# Nanobody design against an Odoribacteraceae GIN domain-containing adhesin: lecture notes

The target is the auto-transporter adhesin head GIN domain-containing protein from Odoribacteraceae.

Target sequence: MKTILIISLLLLLQVDSKDCLKSADKIILKYAGFDLETIIEITPQHFDVAFTDDCYIKIYEDSIYINKILHLLKELKVQDRDSTFGINTRAKIEIYNAGKVCNIYLDQFTVLINGIEYKNTPELCAEFEKLQAKPLDD

Starting nanobody, the first parent sequence, with residues numbered sequentially along the chain: QVQLQESGGGLVQAGGSLRLSCAASGYSISIYNMGWYRQAPGKEREFVAAINRRDGTIYADSVKGRFTISRDNAKNTVYLQMNSLKPEDTAVYYCAAERRLLSPNSYWGQGTQVTVSS

Backbone model:
Amino acid sequence: MKTILIISLLLLLQVDSKDCLKSADKIILKYAGFDLETIIEITPQHFDVAFTDDCYIKIYEDSIYINKILHLLKELKVQDRDSTFGINTRAKIEIYNAGKVCNIYLDQFTVLINGIEYKNTPELCAEFEKLQAKPLDD
Amino acid sequence: QVQLQESGGGLVQAGGSLRLSCAASGYSISIYNMGWYRQAPGKEREFVAAINRRDGTIYADSVKGRFTISRDNAKNTVYLQMNSLKPEDTAVYYCAAERRLLSPNSYWGQGTQVTVSS
């Protein structure tokens, strides 16, 4: 029983972290601003609470734009650094496919997909920066 | 602009409880994200807890599970329930009203002293 449980856990850890990128029927981008100052680091767990009503949102349902975003995500390369650093989350991608959702969290430098850190790219950052027409006055 | 007044501080033994209140005037707190911060002698002000306009909450790791932030929009008041208090919780506690949650640009109260004796 213990050996079977350990093998099952290891098989789950060997699942391709980008498997949820194979297809999508809707993608939602949420963006708070890569240069936004906050008093504390915003973890992926806190992103939605921290930026409720205070982020830019874009919904893609057209296949051309969906495939553009999926392509940018598929091209990301694994981040080769110490895994002890968390991300200070400033953006989120929600990928919907057949009632399932895959959540991807980003800062300017790092993209977190299913527990694996990838290097962000200027091209993917630009997709979020386009959402910001004017900063909120504060 | 919103005006904030904290109350409910005092001296309490370690393991005890206190409830802080932050009464707001001038504007409804329903339009603000609200936070609690604290400053111990000789230290920088640090984050304690925050509540967004939809009652979602974030806590500092040092207080999670012991402190609870809440708001009562009808009373225009924010609360910090502090349980299982430790000497390390000794500080002046400040309420903040924030346009954007956890923003450095906040409206502050004058603070209330909490002292936890061992």

Nothing here was measured: the structures and the effects on binding alike are computational predictions.

## Trial 1: I31→T / D55→G / E98→S

Three replacements were made together in the starting sequence: I31→T in CDR1, D55→G in CDR2 and E98→S in CDR3. Predicted affinity rose, and all three were carried forward. None of these binder residues had a steady contact with the target before or after, so contacts do not explain the gain. Two of the replacements removed negative charge from a binder that faces the target's acidic D53 and D54, which may have eased repulsion. The trial cannot say which replacement mattered.

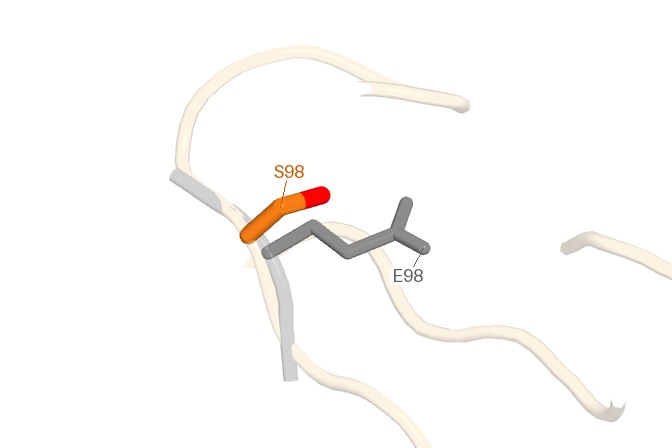
Close-up of E98→S, with the old side chain in gray and the new one in orange; target residues would be blue, but none is close enough to be drawn. Throughout, dashed lines are the polar contacts of just the one model drawn; the discussion ignores those that don't recur across predictions.

## Trial 2: I58→W

This trial replaced I58, at the end of CDR2, with tryptophan. Predicted affinity fell sharply, and the parent sequence was unchanged. In the parent, the I58 side chain sat against target residues H46 and V49. With W58, the model found no placement of the binder that could be trusted, so no new contacts can be read. Tryptophan is much larger than isoleucine, and the likely problem is that this spot had no room for it.

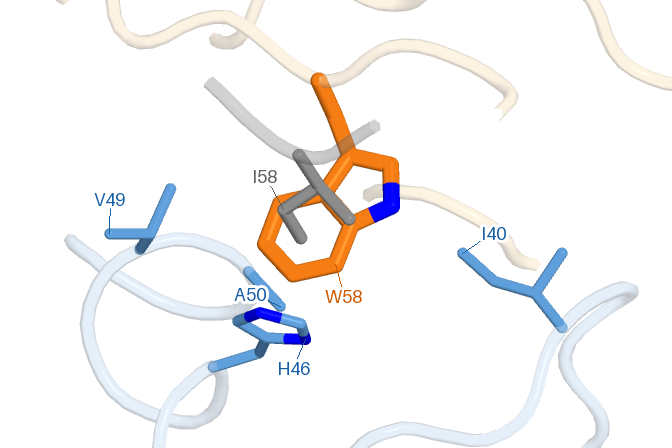
Close-up of I58→W, with target residues I40, H46, V49 and A50.

## Trial 3: N52→V / L102→V / S103→A

One CDR2 replacement, N52→V, was combined with two in CDR3, L102→V and S103→A. Predicted affinity dropped by a large margin, and none was kept. The N52 side chain had hydrogen-bonded to the backbone of target V49. L102 had rested against I40 and paired backbone to backbone with I39, while S103 only grazed I39. The variant had no reliable modelled pose. Valine cannot make a side-chain hydrogen bond, so losing the one from N52 may have contributed, but the three changes were not separated.

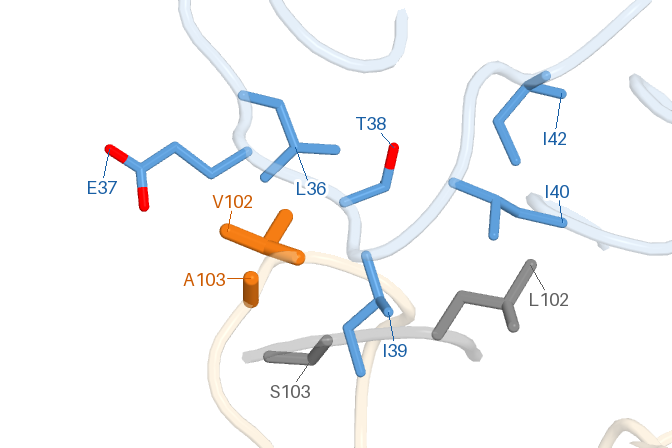
Close-up of L102→V and S103→A, laid onto the parent design's pose, with target residues L36, E37, T38, I39, I40 and I42.

## Trial 4: R53→Y / T57→A / L101→F

Here R53→Y and T57→A in CDR2 were joined by L101→F in CDR3. The result was a steep fall in predicted affinity, and the parent sequence stayed in place. R53 had formed a salt bridge with target D54; Y53 lay against D53 instead. A57 kept only the slight touch on V49 that T57 had, and F101 still covered V49 and A50, as L101 had. Elsewhere, binder R100 gained a salt bridge with D54, while R54 lost its contact with T52. Losing a positive charge that faced an acidic patch is a plausible cause, though not an isolated one.

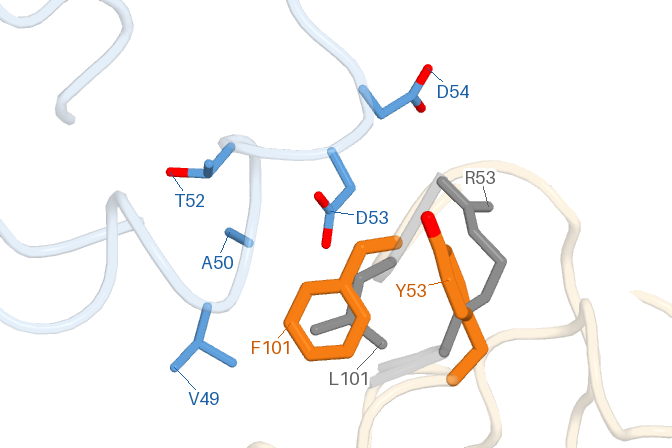
Close-up of R53→Y and L101→F, with target residues V49, A50, T52, D53 and D54.

## Trial 5: L101→R

A single CDR3 replacement put arginine at position 101. Predicted affinity again fell far, and leucine was retained. L101 had nestled against V49 and A50, two small nonpolar target residues. The arginine variant gave no dependable pose. A long, charged side chain is a poor match for a nonpolar surface, which probably accounts for much of the loss.

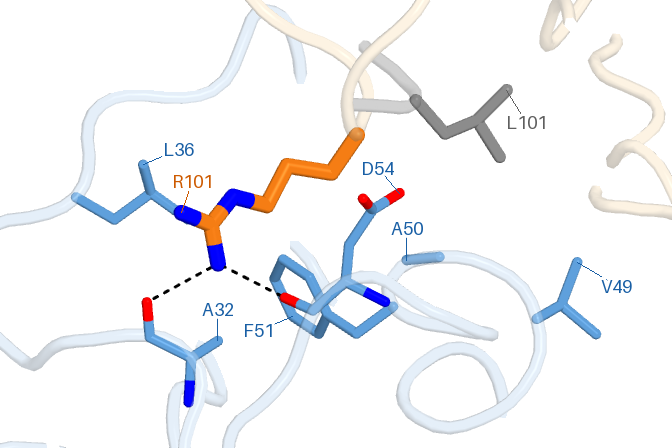
Close-up of L101→R, with target residues A32, L36, V49, A50, F51 and D54.

## Trial 6: R100→Y

This trial changed R100, in the middle of CDR3, to tyrosine. Predicted affinity rose, so Y100 joined the parent sequence. Both side chains lay against target L36 and D54, but their hydrogen bonds differed: R100 reached the backbone of D54, and Y100 the backbone of E37. Nearby, N33 gained a hydrogen bond to D54, and the R53 side chain gained one to the backbone of D53. P104 lost a contact with I39. Tyrosine may have suited the site because it offers both an aromatic ring and a polar hydroxyl.

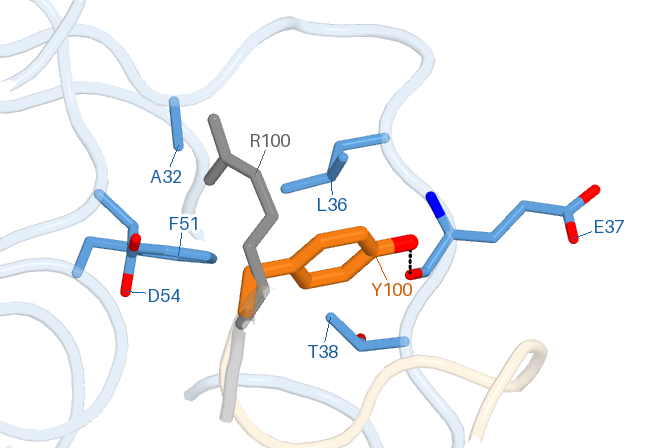
Close-up of R100→Y, with target residues A32, L36, E37, T38, F51 and D54.

## Trial 7: Y100→F

The new tyrosine was replaced with phenylalanine, which differs from it only by lacking the hydroxyl. Predicted affinity fell, and Y100 stayed. F100 kept its contact with D54 but lost the one with L36, along with the hydrogen bond to the backbone of E37. As the ring was still present, the missing hydroxyl is the likeliest source of the loss.

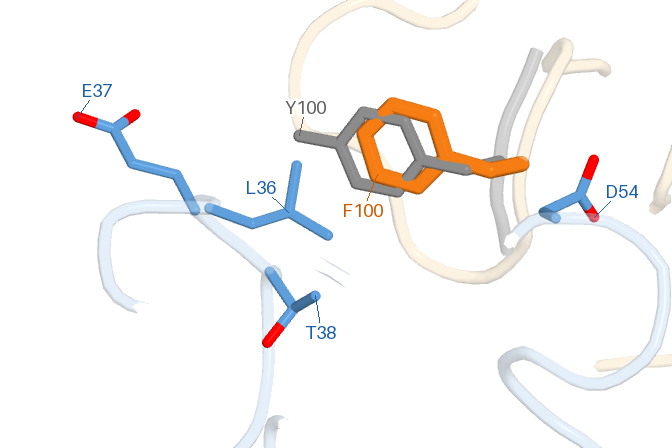
Close-up of Y100→F, with target residues L36, E37, T38 and D54.

## Trial 8: R53→N / Y100→R / L101→W

R53→N in CDR2 was combined with Y100→R and L101→W in CDR3; the second of these restored the starting residue. Predicted affinity fell heavily, and the parent sequence held. In the parent, R53 bound the backbone of D53 and formed a salt bridge with D54, Y100 contacted L36, D54 and the backbone of E37, and L101 covered V49 and A50. No trustworthy pose replaced these contacts. The much greater bulk of W101 may have been a problem, but the trial cannot assign the blame.

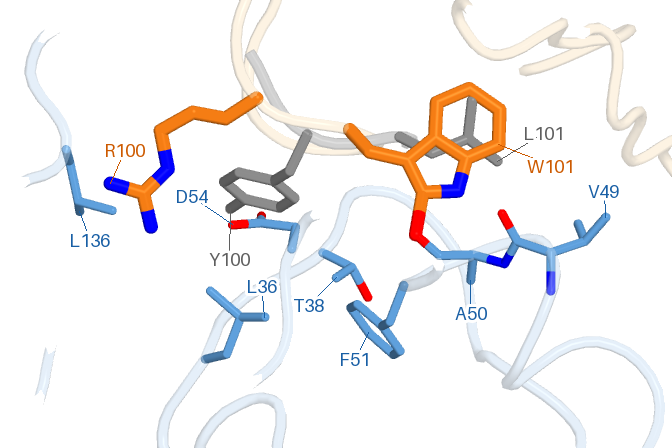
Close-up of Y100→R and L101→W, with target residues L36, T38, V49, A50, F51, D54 and L136.

## Trial 9: P104→L

P104, near the end of CDR3, was replaced with leucine. There was a large fall in predicted affinity, and proline was kept. Curiously, L104 touched more of the target than P104 had: T38 and I39 as well as E37. In exchange, Y100 lost its hydrogen bond to the backbone of E37. Phenylalanine at position 100 had lost the same bond at a smaller cost, so the listed contacts do not explain the full size of this drop.

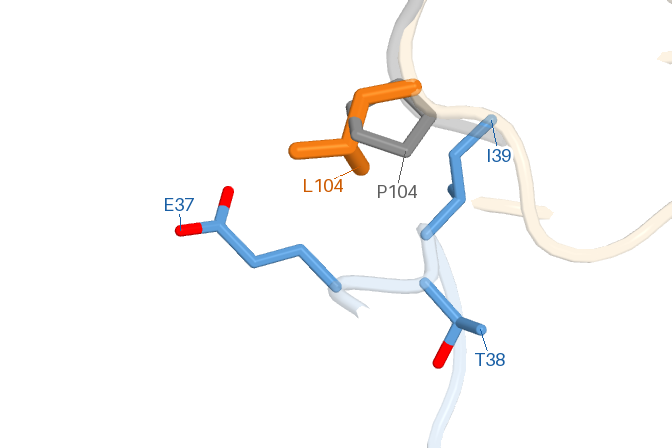
Close-up of P104→L, with target residues E37, T38 and I39.

## Trial 10: G56→K / Y100→T / L101→Y

G56→K in CDR2 was tried alongside Y100→T and L101→Y in CDR3. Predicted affinity went down greatly, and all three were dropped. G56 had made only a glancing contact with V49, whereas Y100 and L101 held the more substantial contacts described above. The variant had no pose worth interpreting. Threonine keeps a hydroxyl but has no aromatic ring, so it may not have filled the place of Y100; the other two changes could also have done harm.

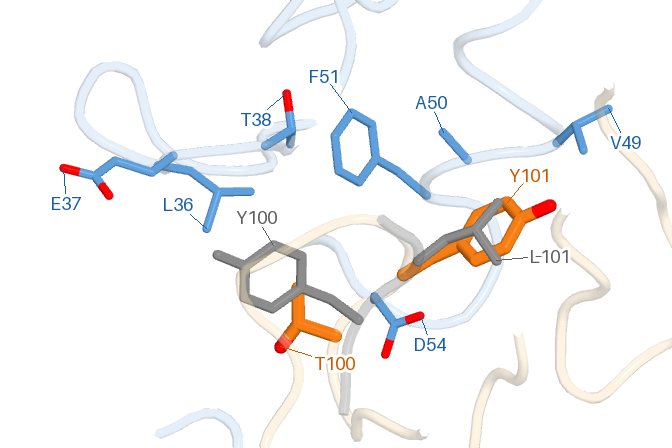
Close-up of Y100→T and L101→Y, with target residues L36, E37, T38, V49, A50, F51 and D54.

## Trial 11: R54→K / Y100→I / L101→A

This set paired a conservative CDR2 change, R54→K, with Y100→I and L101→A in CDR3. Predicted affinity fell far below that of the parent sequence, which was kept. K54 preserved both the contact and the salt bridge with D53. I100 touched F51 and D54 but lost L36 and the hydrogen bond to E37, and A101 kept A50 but lost V49. New contacts from I58 to A50 and from L102 to I42 did not make up for this. The two smaller, less capable CDR3 side chains look more suspect than K54, though nothing was tested separately.

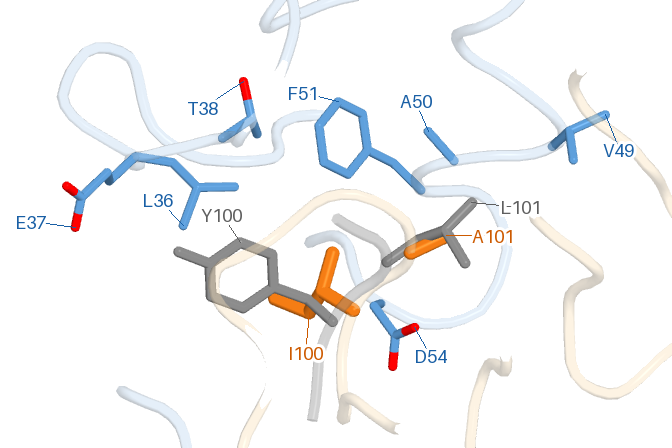
Close-up of Y100→I and L101→A, with target residues L36, E37, T38, V49, A50, F51 and D54.

## Trial 12: S103→K

Lysine replaced S103, a small CDR3 residue that only brushed target E37 and I39. Predicted affinity fell by a wide margin, and serine remained. K103 settled against L36, while Y100 lost both its L36 contact and its hydrogen bond to the backbone of E37. R53 also lost its bond to the backbone of D53. I58 gained A50 and L102 gained I39. The longer lysine probably took the space that Y100 had used.

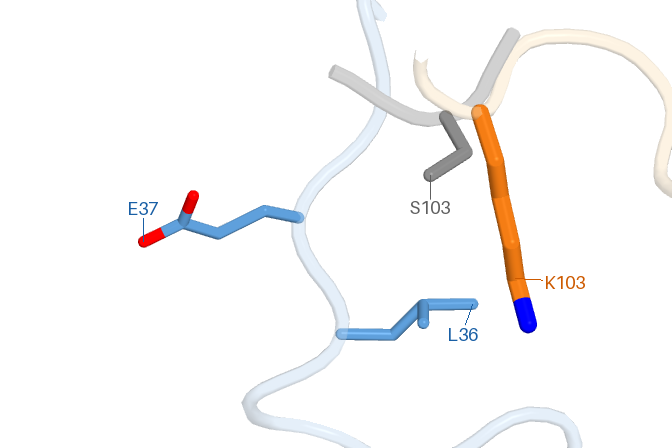
Close-up of S103→K, with target residues L36 and E37.

## Trial 13: R54→N / G56→L / Y100→D

R54→N and G56→L in CDR2 were combined with Y100→D in CDR3. Predicted affinity collapsed, and the parent sequence was retained. R54 had formed a salt bridge with D53, and Y100 had rested partly on D54. No credible pose emerged for the variant. Removing a positive charge and adding a negative one opposite two aspartates would be expected to cause repulsion, although G56→L may also have contributed.

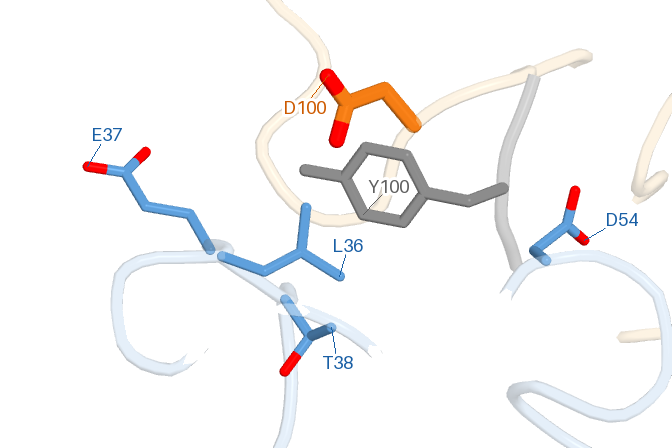
Close-up of Y100→D, laid onto the parent design's pose, with target residues L36, E37, T38 and D54.

## Trial 14: N33→E / L102→N / P104→D

N33→E in CDR1 was joined by L102→N and P104→D in CDR3. The outcome was another large fall in predicted affinity, and nothing was carried forward. N33 had hydrogen-bonded to D54, L102 had covered I40, and P104 had leaned on E37. The model could not place the variant with any assurance. Two of the changes set new negative charges near acidic target residues, a likely but unisolated cause.

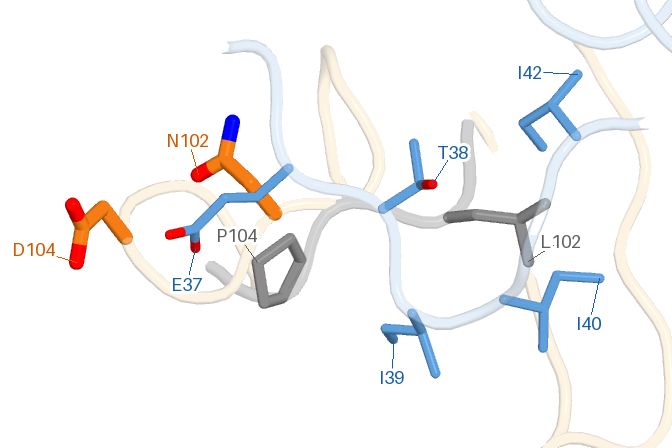
Close-up of L102→N and P104→D, laid onto the parent design's pose, with target residues E37, T38, I39, I40 and I42.

## Trial 15: N33→H / R53→N / P104→K

These replacements fell in CDR1, CDR2 and CDR3 respectively. Predicted affinity fell greatly, and the parent sequence stood. H33 kept the hydrogen bond to D54, and K104 gained a salt bridge with E37. N53 bonded to D53, but the salt bridge from R53 to D54 was gone. N52 gained a bond to T52 and I58 a contact with A50, while Y100 lost both L36 and the backbone of E37. The new salt bridge evidently did not compensate, perhaps because Y100 had lost its place.

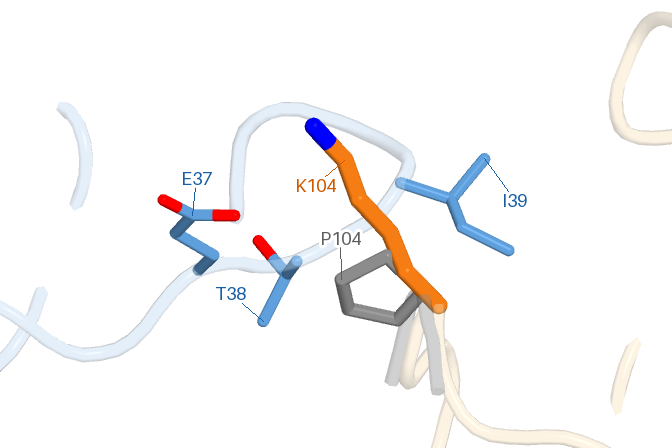
Close-up of P104→K, with target residues E37, T38 and I39.

## Trial 16: S103→G

S103 was reduced to glycine, which has no side chain beyond a hydrogen. Predicted affinity fell, and serine was kept. G103 still skimmed E37 and I39, and now T38, while L102 gained I42. The losses lay elsewhere: the hydrogen bonds from N33 to D54 and from R53 to the backbone of D53. Glycine makes a loop more flexible, which may have disturbed these contacts indirectly.

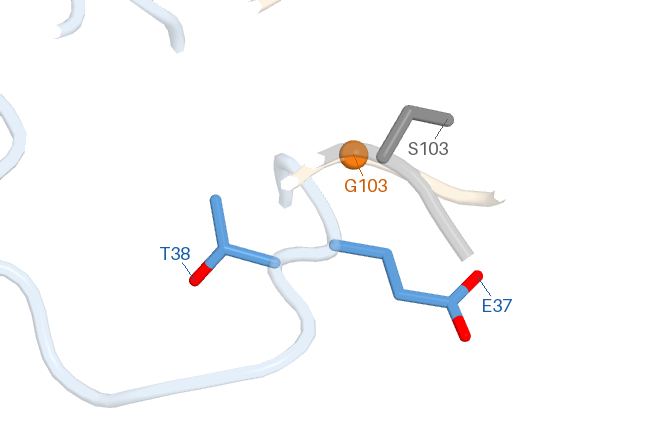
Close-up of S103→G, with target residues E37 and T38.

## Trial 17: Y100→G

Glycine replaced Y100, removing the whole side chain. Predicted affinity fell a long way, and tyrosine stayed. Only a faint touch on D54 remained; the contact with L36 and the hydrogen bond to the backbone of E37 were lost. I58 gained A50 and L102 gained I39, without rescuing the design. The drop was larger than with phenylalanine, which suggests that the ring matters as well as the hydroxyl.

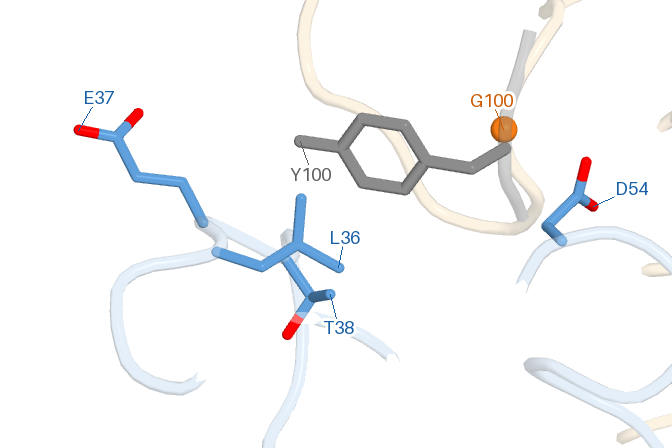
Close-up of Y100→G, with target residues L36, E37, T38 and D54.

## Trial 18: T57→F / I58→W / P104→F

T57→F and I58→W in CDR2 were combined with P104→F in CDR3. Predicted affinity fell sharply, and the parent sequence was unchanged. T57 had only skimmed V49, I58 had covered H46 and V49, and P104 had sat against E37. No usable pose was obtained. I58→W had done similar damage alone, so its bulk probably contributed here, with the share of the two phenylalanines unknown.

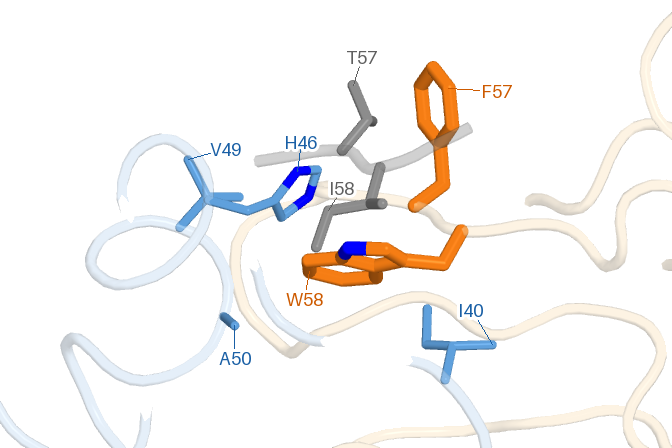
Close-up of T57→F and I58→W, with target residues I40, H46, V49 and A50.

## The best design and what the target wants

The best design carried I31→T, D55→G, E98→S and R100→Y, and its predicted affinity was far above that of the starting sequence. Confidence in its modelled interface is only moderate.

Final nanobody sequence: QVQLQESGGGLVQAGGSLRLSCAASGYSISTYNMGWYRQAPGKEREFVAAINRRGGTIYADSVKGRFTISRDNAKNTVYLQMNSLKPEDTAVYYCAASRYLLSPNSYWGQGTQVTVSS

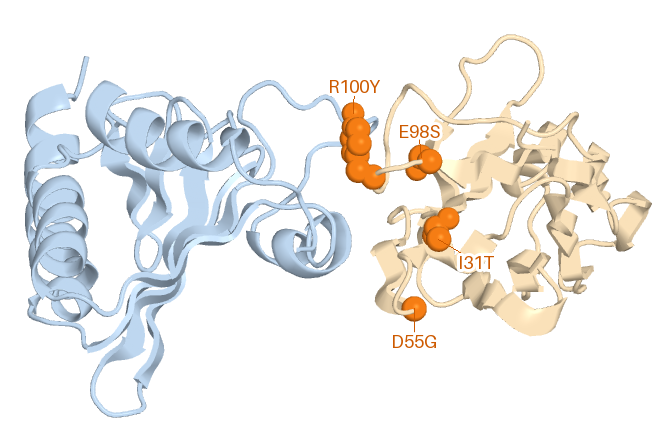
The whole final complex, with the target in pale blue, the binder in pale orange and the side chains that differ from the start shown as orange spheres.

The clearest lesson concerns position 100. The predictions favor tyrosine, which touches target L36 and D54 and bonds to the backbone of E37. Arginine, phenylalanine and glycine were each worse in direct comparison, so both ring and hydroxyl seem useful.

Beside it, position 101 favors leucine against V49 and A50. Arginine failed alone; phenylalanine, tryptophan, tyrosine and alanine failed only in company, so their own effects remain uncertain. Position 58 favors isoleucine against H46 and V49, and tryptophan should be avoided there.

Position 103 favors a small serine: lysine was much worse and glycine moderately so. Position 104 favors proline over leucine, for reasons the contacts leave open; its other replacements were never tested alone.

R53 and R54 face the acidic D53 and D54, where positive charge makes sense. Losing it always accompanied a large fall, but always alongside other changes. N33, N52 and L102 also make sensible contacts, with similarly mixed evidence.

Overall, the predictions favor a binder with positive charge opposite the aspartates, compact nonpolar side chains over V49, A50 and I40, and a tyrosine between L36 and E37. They advise against added negative charge near the acidic patch and against large side chains in the tight spots.